Reshaping a helical minibinder against a Clostridium perfringens PAS domain

The surface this binder covers is a largely nonpolar stretch of β-sheet, rich in aromatic side chains and flanked by helices from both ends of the target chain. The target is a PAS domain-containing protein from Clostridium perfringens, and the binder is a 73-residue pair of helices.

Target sequence: MGTDLGEKINLEKLLDNFPFEIWIKNTEGKYIYVNKFTIKNLGLPKKEIIVKTDFEIRKTEIANNCYLSDKEVLINNKCIYNEEVILNGDYYESFAVYKFPISLDNGEYLLGGCAKEISYKKSFQKDFNNLFMKSSFEEVI

Starting binder: MKKKKRKKKEIEEELKELEELIERQIEELAKRYREILAKNDGEEAYRQILFLKFKTFEKILKAVIKLEELLEQ

Backbone model:
């Protein structure tokens, strides 16, 4: 049923249209890439995120937690998946966070990350049926 | 001239590898989605599918970064 799945995928469209946060930091903790979803979630213009650390754009407690988990990924050279809980008004809200090291040809490393809010108040089964029952790559992502 | 031609061939090879990776990931995602939905309900299925998407993106991003390194050289 996926006879059209081999159709050309535009790399720019793929990266910018992912429905979750995608970002890259260098080993100094500075953002070098953020996608549209990340920019929207941070609520800052891209120019105020790039070349900045989490300490420069987030509350200190959150930045410390990011720093510690970032260091764990780089020191251990292993991926980390965590669910982080914050209080958002009257509700606790979870974020799924996935971080991974990226080795470069010159032997240096970058830190890649994905994140998305997880809703405790929604049935995800309906959302899956509506969003993922089609066969195209963009509908599966 | 030879260096320029070799670099262009390397870029073409990386693009082909990226296309093949994406095709394999689409097939695997479709299979895994069906398995996850059959075994899990609601919030747990969402978490597992989200993690699978994150893992897929890691592979794609690494391939894209390799391509960008070739383009910058």
């Amino acid at each position: 049923m996926g006879t059209d799945l081999g159709e050309k995928i535009n790399l720019e469209k793929l990266l910018d249209n992912f429905p979750f946060e995608i970002w890259i930091k260098n080993t100094e903790g500075k953002y070098i890439y953020v996608n549209k979803f990340t920019i929207k979630n941070l609520g800052l213009p891209k120019k105020e995120i790039i070349v900045k650390t989490d300490f420069e754009i987030r509350k200190t407690e959150i930045a410390n937690n990011c720093y510690l988990s970032d260091k764990e990924v780089l020191i251990n050279n292993k991926c980390i998946y965590n669910e982080e809980v914050i209080l958002n008004g009257d509700y606790y809200e979870s974020f799924a966070v996935y971080k991974f090291p990226i080795s470069l040809d010159n032997g240096e490393y970058l830190l890649g990350g994905c994140a998305k809010e997880i809703s405790y108040k929604k049935s995800f089964q309906k959302d899956f049926n509506n969003l993922f029952m089609k066969s195209s790559f963009e509908e599966v992502i | 001239m030879k260096k320029k031609k070799r670099k262009k061939k390397e870029i073409e090879e990386e693009l082909k590898e990226l296309e093949e990776l994406i095709e394999r990931q689409i097939e695997e995602l479709a299979k895994r989605y069906r398995e996850i939905l059959a075994k899990n309900d609601g919030e747990e299925a969402y978490r597992q599918i989200l993690f699978l998407k994150f893992k897929t993106f890691e592979k794609i991003l690494k391939a894209v970064i390799k391509l960008e390194e070739l383009l910058e050289q």

All structures and outcomes here are computed from models of the interface, not measured. Each mutant is built on the incumbent, the best design so far, and compared with it. Substitutions are always in the binder, and carry forward only when the mutant becomes the incumbent.

Mutant 1. With E23A and E43M together, the design is expected to be a much weaker binder, and no reliable pose emerges. Glu23 in helix 1 has no steady contact to lose, whereas Glu43 in helix 2 rests against target Tyr120. That makes position 43 the likelier cause, although the pair cannot be separated.

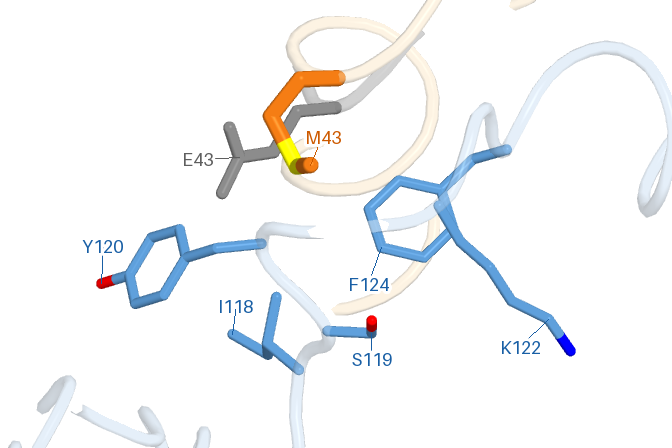
E43M overlaid on the earlier pose near target Tyr120 and Phe124, with the old side chain gray, the new one orange and target residues blue. In every panel, a dashed line is a polar contact in that particular model; the text counts only contacts that most of the models share.

Mutant 2. D41T is expected to leave binding about the same. Neither aspartate nor threonine at this loop position holds a steady contact with the target.

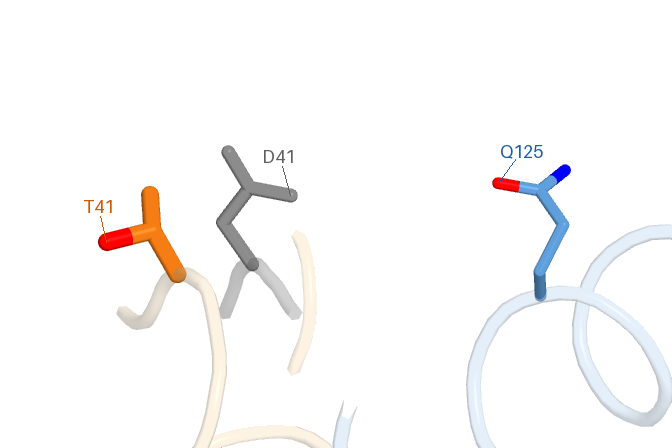
D41T beside target Gln125.

Mutant 3. E58F is expected to give a much weaker binder, with no trustworthy placement on the target. Glu58 in helix 2 hydrogen-bonds to target Tyr98 and lies against both that ring and Phe100. Phenylalanine cannot make the bond, and may be too bulky.

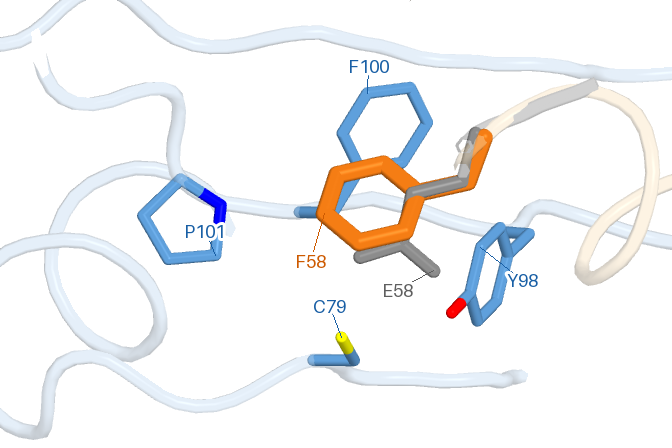
E58F overlaid on the earlier pose, with target Tyr98 and Phe100.

Mutant 4. The L37E mutant is expected to be a far weaker binder, and its pose is uncertain. Leu37 in helix 1 sits against target Phe128, so the substitution probably forces a charge into nonpolar surroundings.

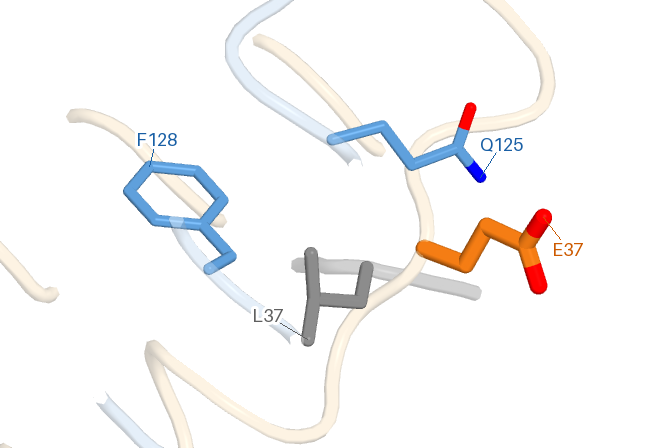
L37E overlaid on the earlier pose, with target Gln125 and Phe128.

Mutant 5. Combining I22V with E58S is expected to make a weaker binder. The shorter Val22 in helix 1 loses target Phe137, while Ser58 keeps Phe100 but gives up Tyr98 and its hydrogen bond. The pose shifts, bringing binder Ile65 onto target Ile24. Either substitution could be responsible, though both replacements for Glu58 fit a need for that bond.

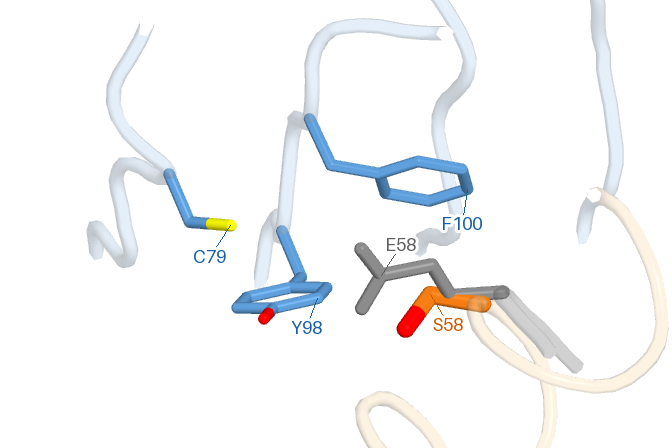
E58S with target Cys79, Tyr98 and Phe100.

Mutant 6. K53Q is expected to be a stronger binder and becomes the incumbent. Lys53 in helix 2 only grazes target Phe20, Val140 and Ile141; in a shifted pose, Gln53 settles against Leu131. A neutral side chain is plausibly easier to bury among these nonpolar residues.

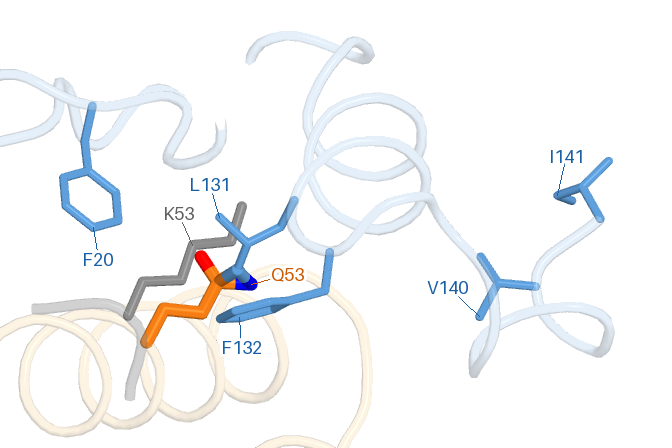
K53Q among target Phe20, Leu131, Val140 and Ile141.

Mutant 7. A much weaker binder is expected from E43D, which cannot be placed with confidence. Aspartate keeps the charge of Glu43 but is one carbon shorter, so reach toward target Tyr120 may matter. Methionine is long, yet mutant 1 suggests that length alone may not suffice.

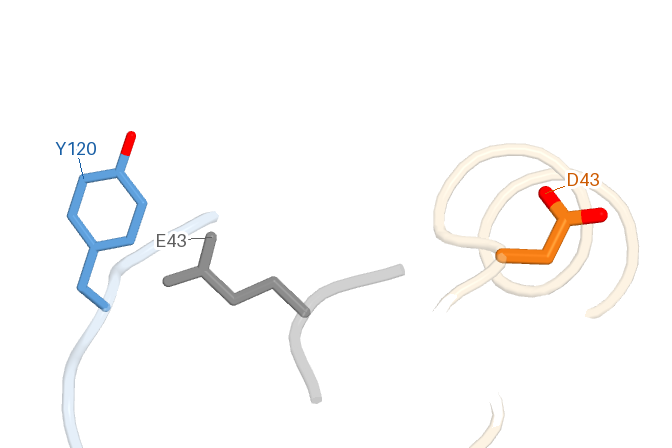
E43D overlaid on the earlier pose beside target Tyr120.

Mutant 8. F57W plus L61R is expected to be a far weaker binder, again without a dependable pose. In helix 2, Phe57 nestles among target Leu15, Phe18, Phe20, Ile22, Phe100 and Cys114, and Leu61 meets Ile24 and Phe100. A larger ring, a buried charge or both could disrupt this nonpolar center.

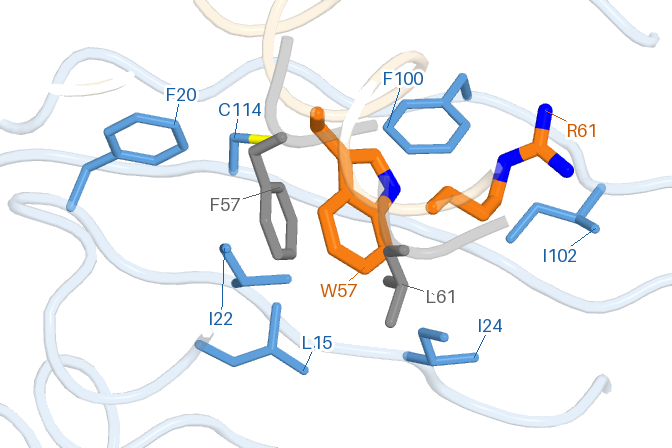
F57W and L61R with target Phe20, Ile22, Ile24 and Phe100.

Mutant 9. F57A is expected to be a stronger binder and takes over as the incumbent. Ala57 retains only target Phe18 and Phe20, and binder Lys62 loses its hydrogen bond to the backbone of target Pro101. However, the pose shifts so that binder Leu18, Glu19 and Ile22 reach target Leu11, Ile9 and Leu14, respectively. Removing the ring may let helix 1 engage the target's N-terminal helix.

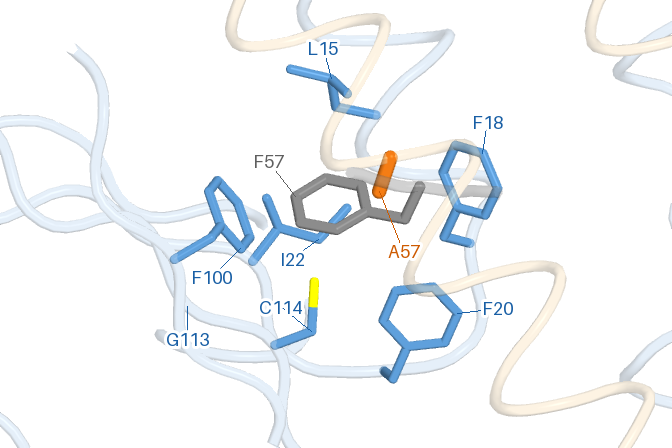
F57A with target Leu15, Phe18, Phe20 and Phe100.

Mutant 10. For V64A, expected binding is essentially unchanged. Val64 in helix 2 touches target Met1 and Leu11, while alanine only brushes Leu11, so this packing seems to contribute little.

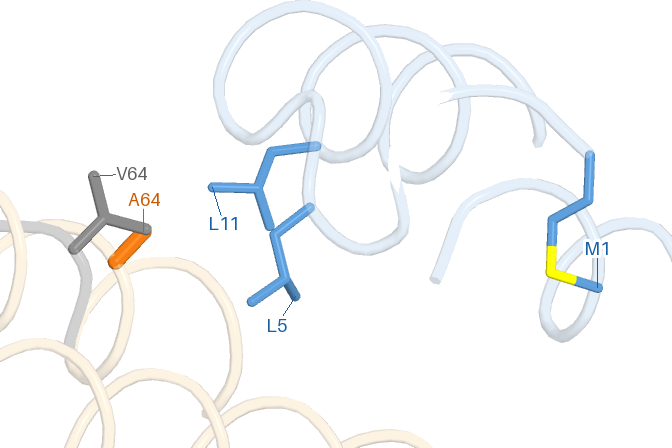
V64A near target Met1, Leu5 and Leu11.

Mutant 11. L29V is expected to be neither a stronger nor a weaker binder. Shortening this helix 1 side chain removes its contact with target Phe137. Gains and losses elsewhere may cancel, as when binder Leu67 trades target Leu5 for Leu11.

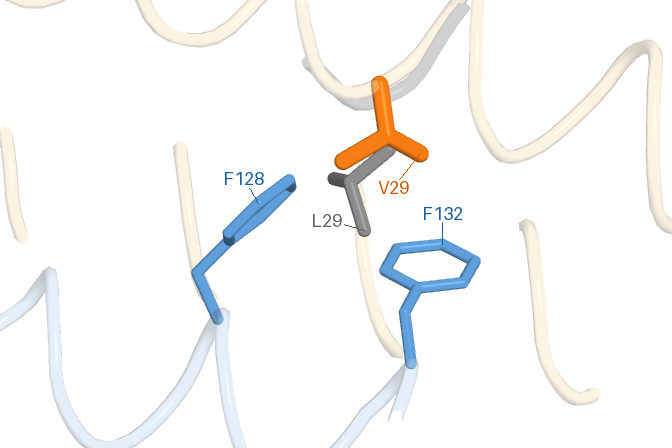
L29V near target Phe128 and Phe132, with the old binder overlaid on the new pose.

Mutant 12. I65M is expected to bind about as well as the incumbent. Ile65 in helix 2 covers target Ile24, Ile102 and Leu110. Methionine, also nonpolar, keeps the first two, which appears sufficient.

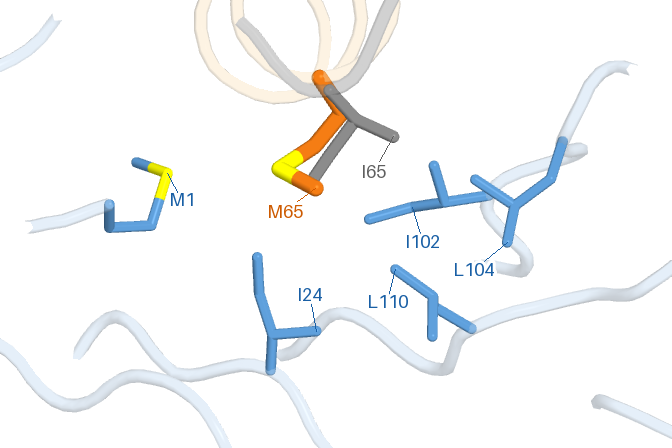
I65M with target Ile24, Ile102 and Leu110.

Mutant 13. K66P is expected to produce a weaker binder. Neither residue has a steady target contact here, but proline lacks the backbone NH that a helix needs. Distortion of helix 2 could explain why binder Ile65 loses target Ile24, and binder Glu69 its packing against target Asp105.

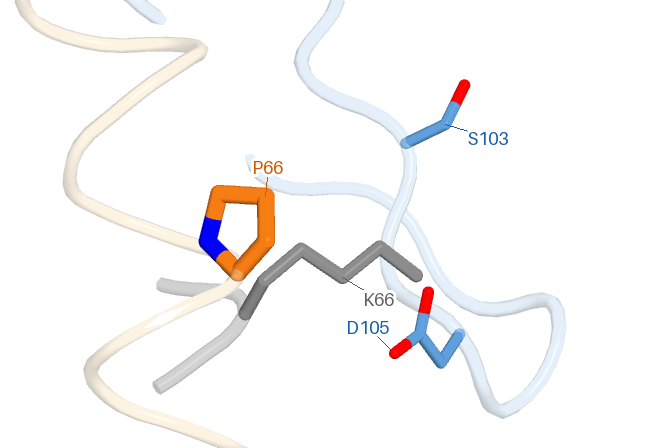
K66P near target Ser103 and Asp105.

Mutant 14. With A57L, the design is expected to be a comparable binder. Leucine keeps target Phe18 and Phe20 and adds Ile22, while binder Leu18 and Ile60 lose target Leu11 and Leu14. The site apparently accepts a medium aliphatic side chain without rewarding it.

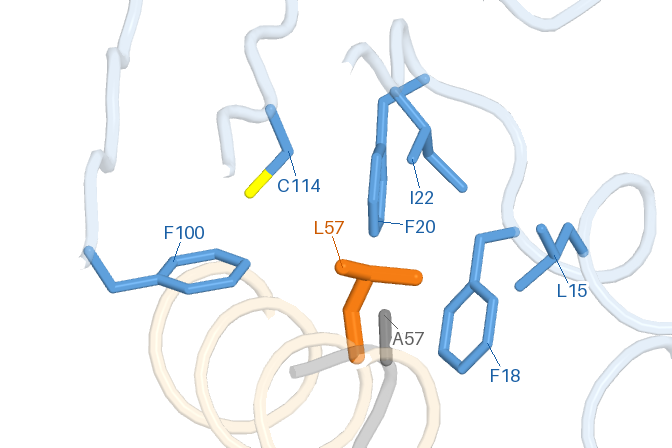
A57L with target Phe18, Phe20 and Ile22.

Mutant 15. Q53L with L61I makes no appreciable difference to expected binding. In the incumbent, Gln53 touches target Phe18, Phe20 and Leu131, and hydrogen-bonds to the Leu131 backbone. Leucine exchanges that bond for packing against Phe128. Ile61 keeps target Phe100 but trades Ile22 and Ile24 for Leu15. The two effects may be small or may offset each other.

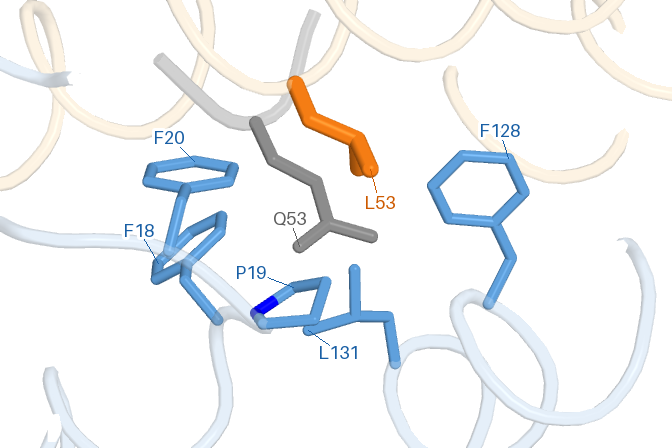
Q53L with target Phe18, Phe20, Phe128 and Leu131.

Mutant 16. The K55F mutant is expected to be a weaker binder. Lys55 in helix 2 lies along target Tyr98, which phenylalanine hardly reaches. The pose shifts, and helix 1 loses contacts with target Ile9, Leu11 and Leu14. A flexible chain may fit here better than a rigid ring.

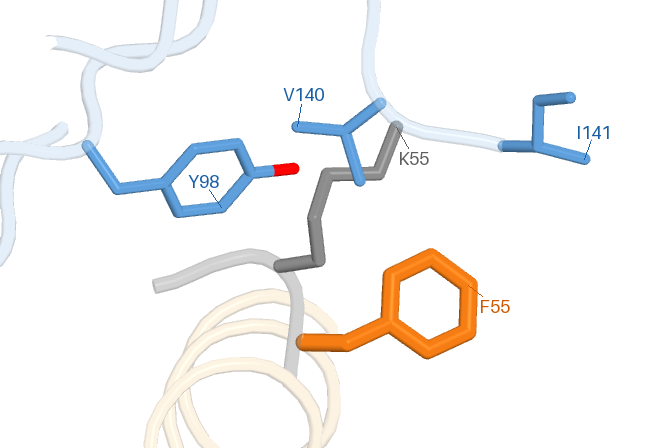
K55F with target Tyr98, Val140 and Ile141.

Mutant 17. E19K together with A45G is expected to be a stronger binder, making this the incumbent. In helix 1, Glu19 touches target Ile9, whereas Lys19 lies against Ile141 and hydrogen-bonds to its backbone. Ile141 ends the modelled chain, where a carboxylate could attract lysine. In helix 2, Gly45 gives up alanine's contact with target Phe128. The new bond is a plausible explanation, but neither substitution is tested alone.

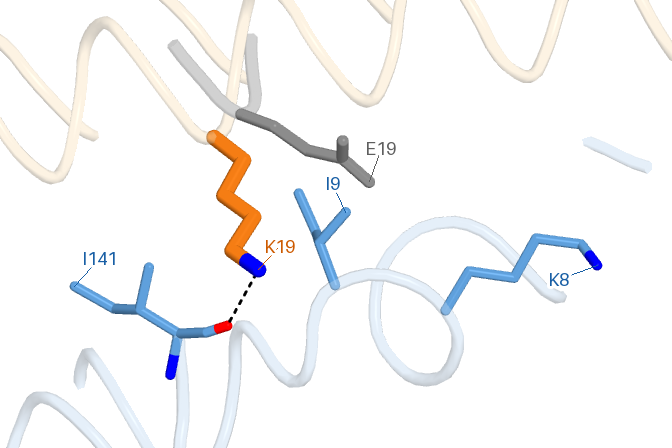
E19K with target Lys8, Ile9 and Ile141.

Mutant 18. A weaker binder is expected when L15R joins G42P. Binder Leu15 in helix 1 fits against target Leu5, Lys8 and Ile9, while arginine only skims Glu7. In the loop, Gly42 has no steady contact, and proline scarcely meets target Phe124. Lost nonpolar packing, a stiffer loop or both may be responsible.

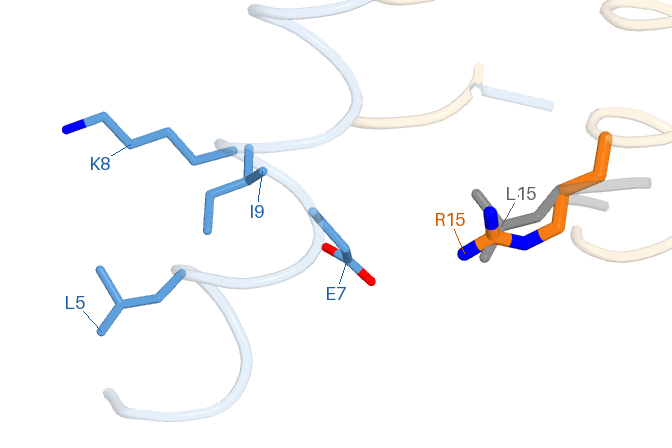
L15R with target Leu5, Glu7, Lys8 and Ile9.

The best design overall is mutant 17, carrying E19K, A45G, K53Q and F57A. It is expected to be a much stronger binder than the starting design, and its interface is modelled with confidence.

Final binder: MKKKKRKKKEIEEELKELKELIERQIEELAKRYREILAKNDGEEGYRQILFLQFKTAEKILKAVIKLEELLEQ

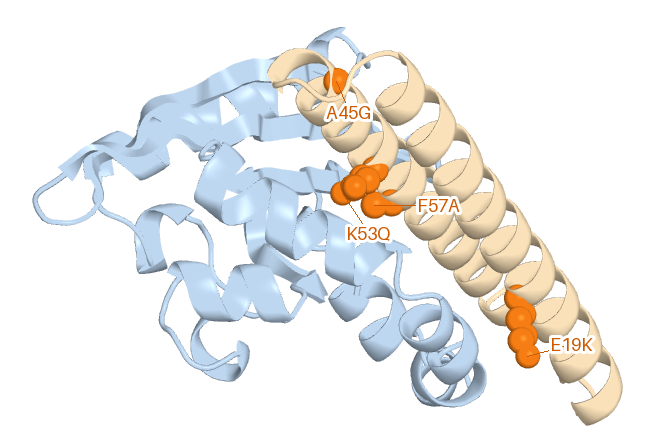
The final complex, with the target pale blue, the binder pale orange and side chains that differ from the start as orange spheres.

The predictions favor a nonpolar face on helix 2 laid across the target's sheet. Binder Phe51 and Phe54, never varied, cover target Tyr81 and Tyr98, while Leu61 and Ile65 supply aliphatic packing around target Ile24. Position 57 does best with alanine or leucine, and position 53 with a neutral side chain beside target Phe20 and Leu131.

Around that core, the models favor keeping Glu58 for its hydrogen bond to target Tyr98, Lys55 alongside it, and Glu43. Binder Arg47, also unvaried, pairs with target Glu83. On helix 1, they favor Leu15 against the target's N-terminal helix and, in combination with Gly45, Lys19 reaching target Ile141. Positions 29, 41 and 64 tolerate the modest substitutions tried.

The predictions argue against aromatic rings at 55, 57 and 58, shortening Glu43, and proline within helix 2. They also disfavor replacing packed leucines with charged residues, most clearly at 37 and, from paired substitutions only, at 15 and 61.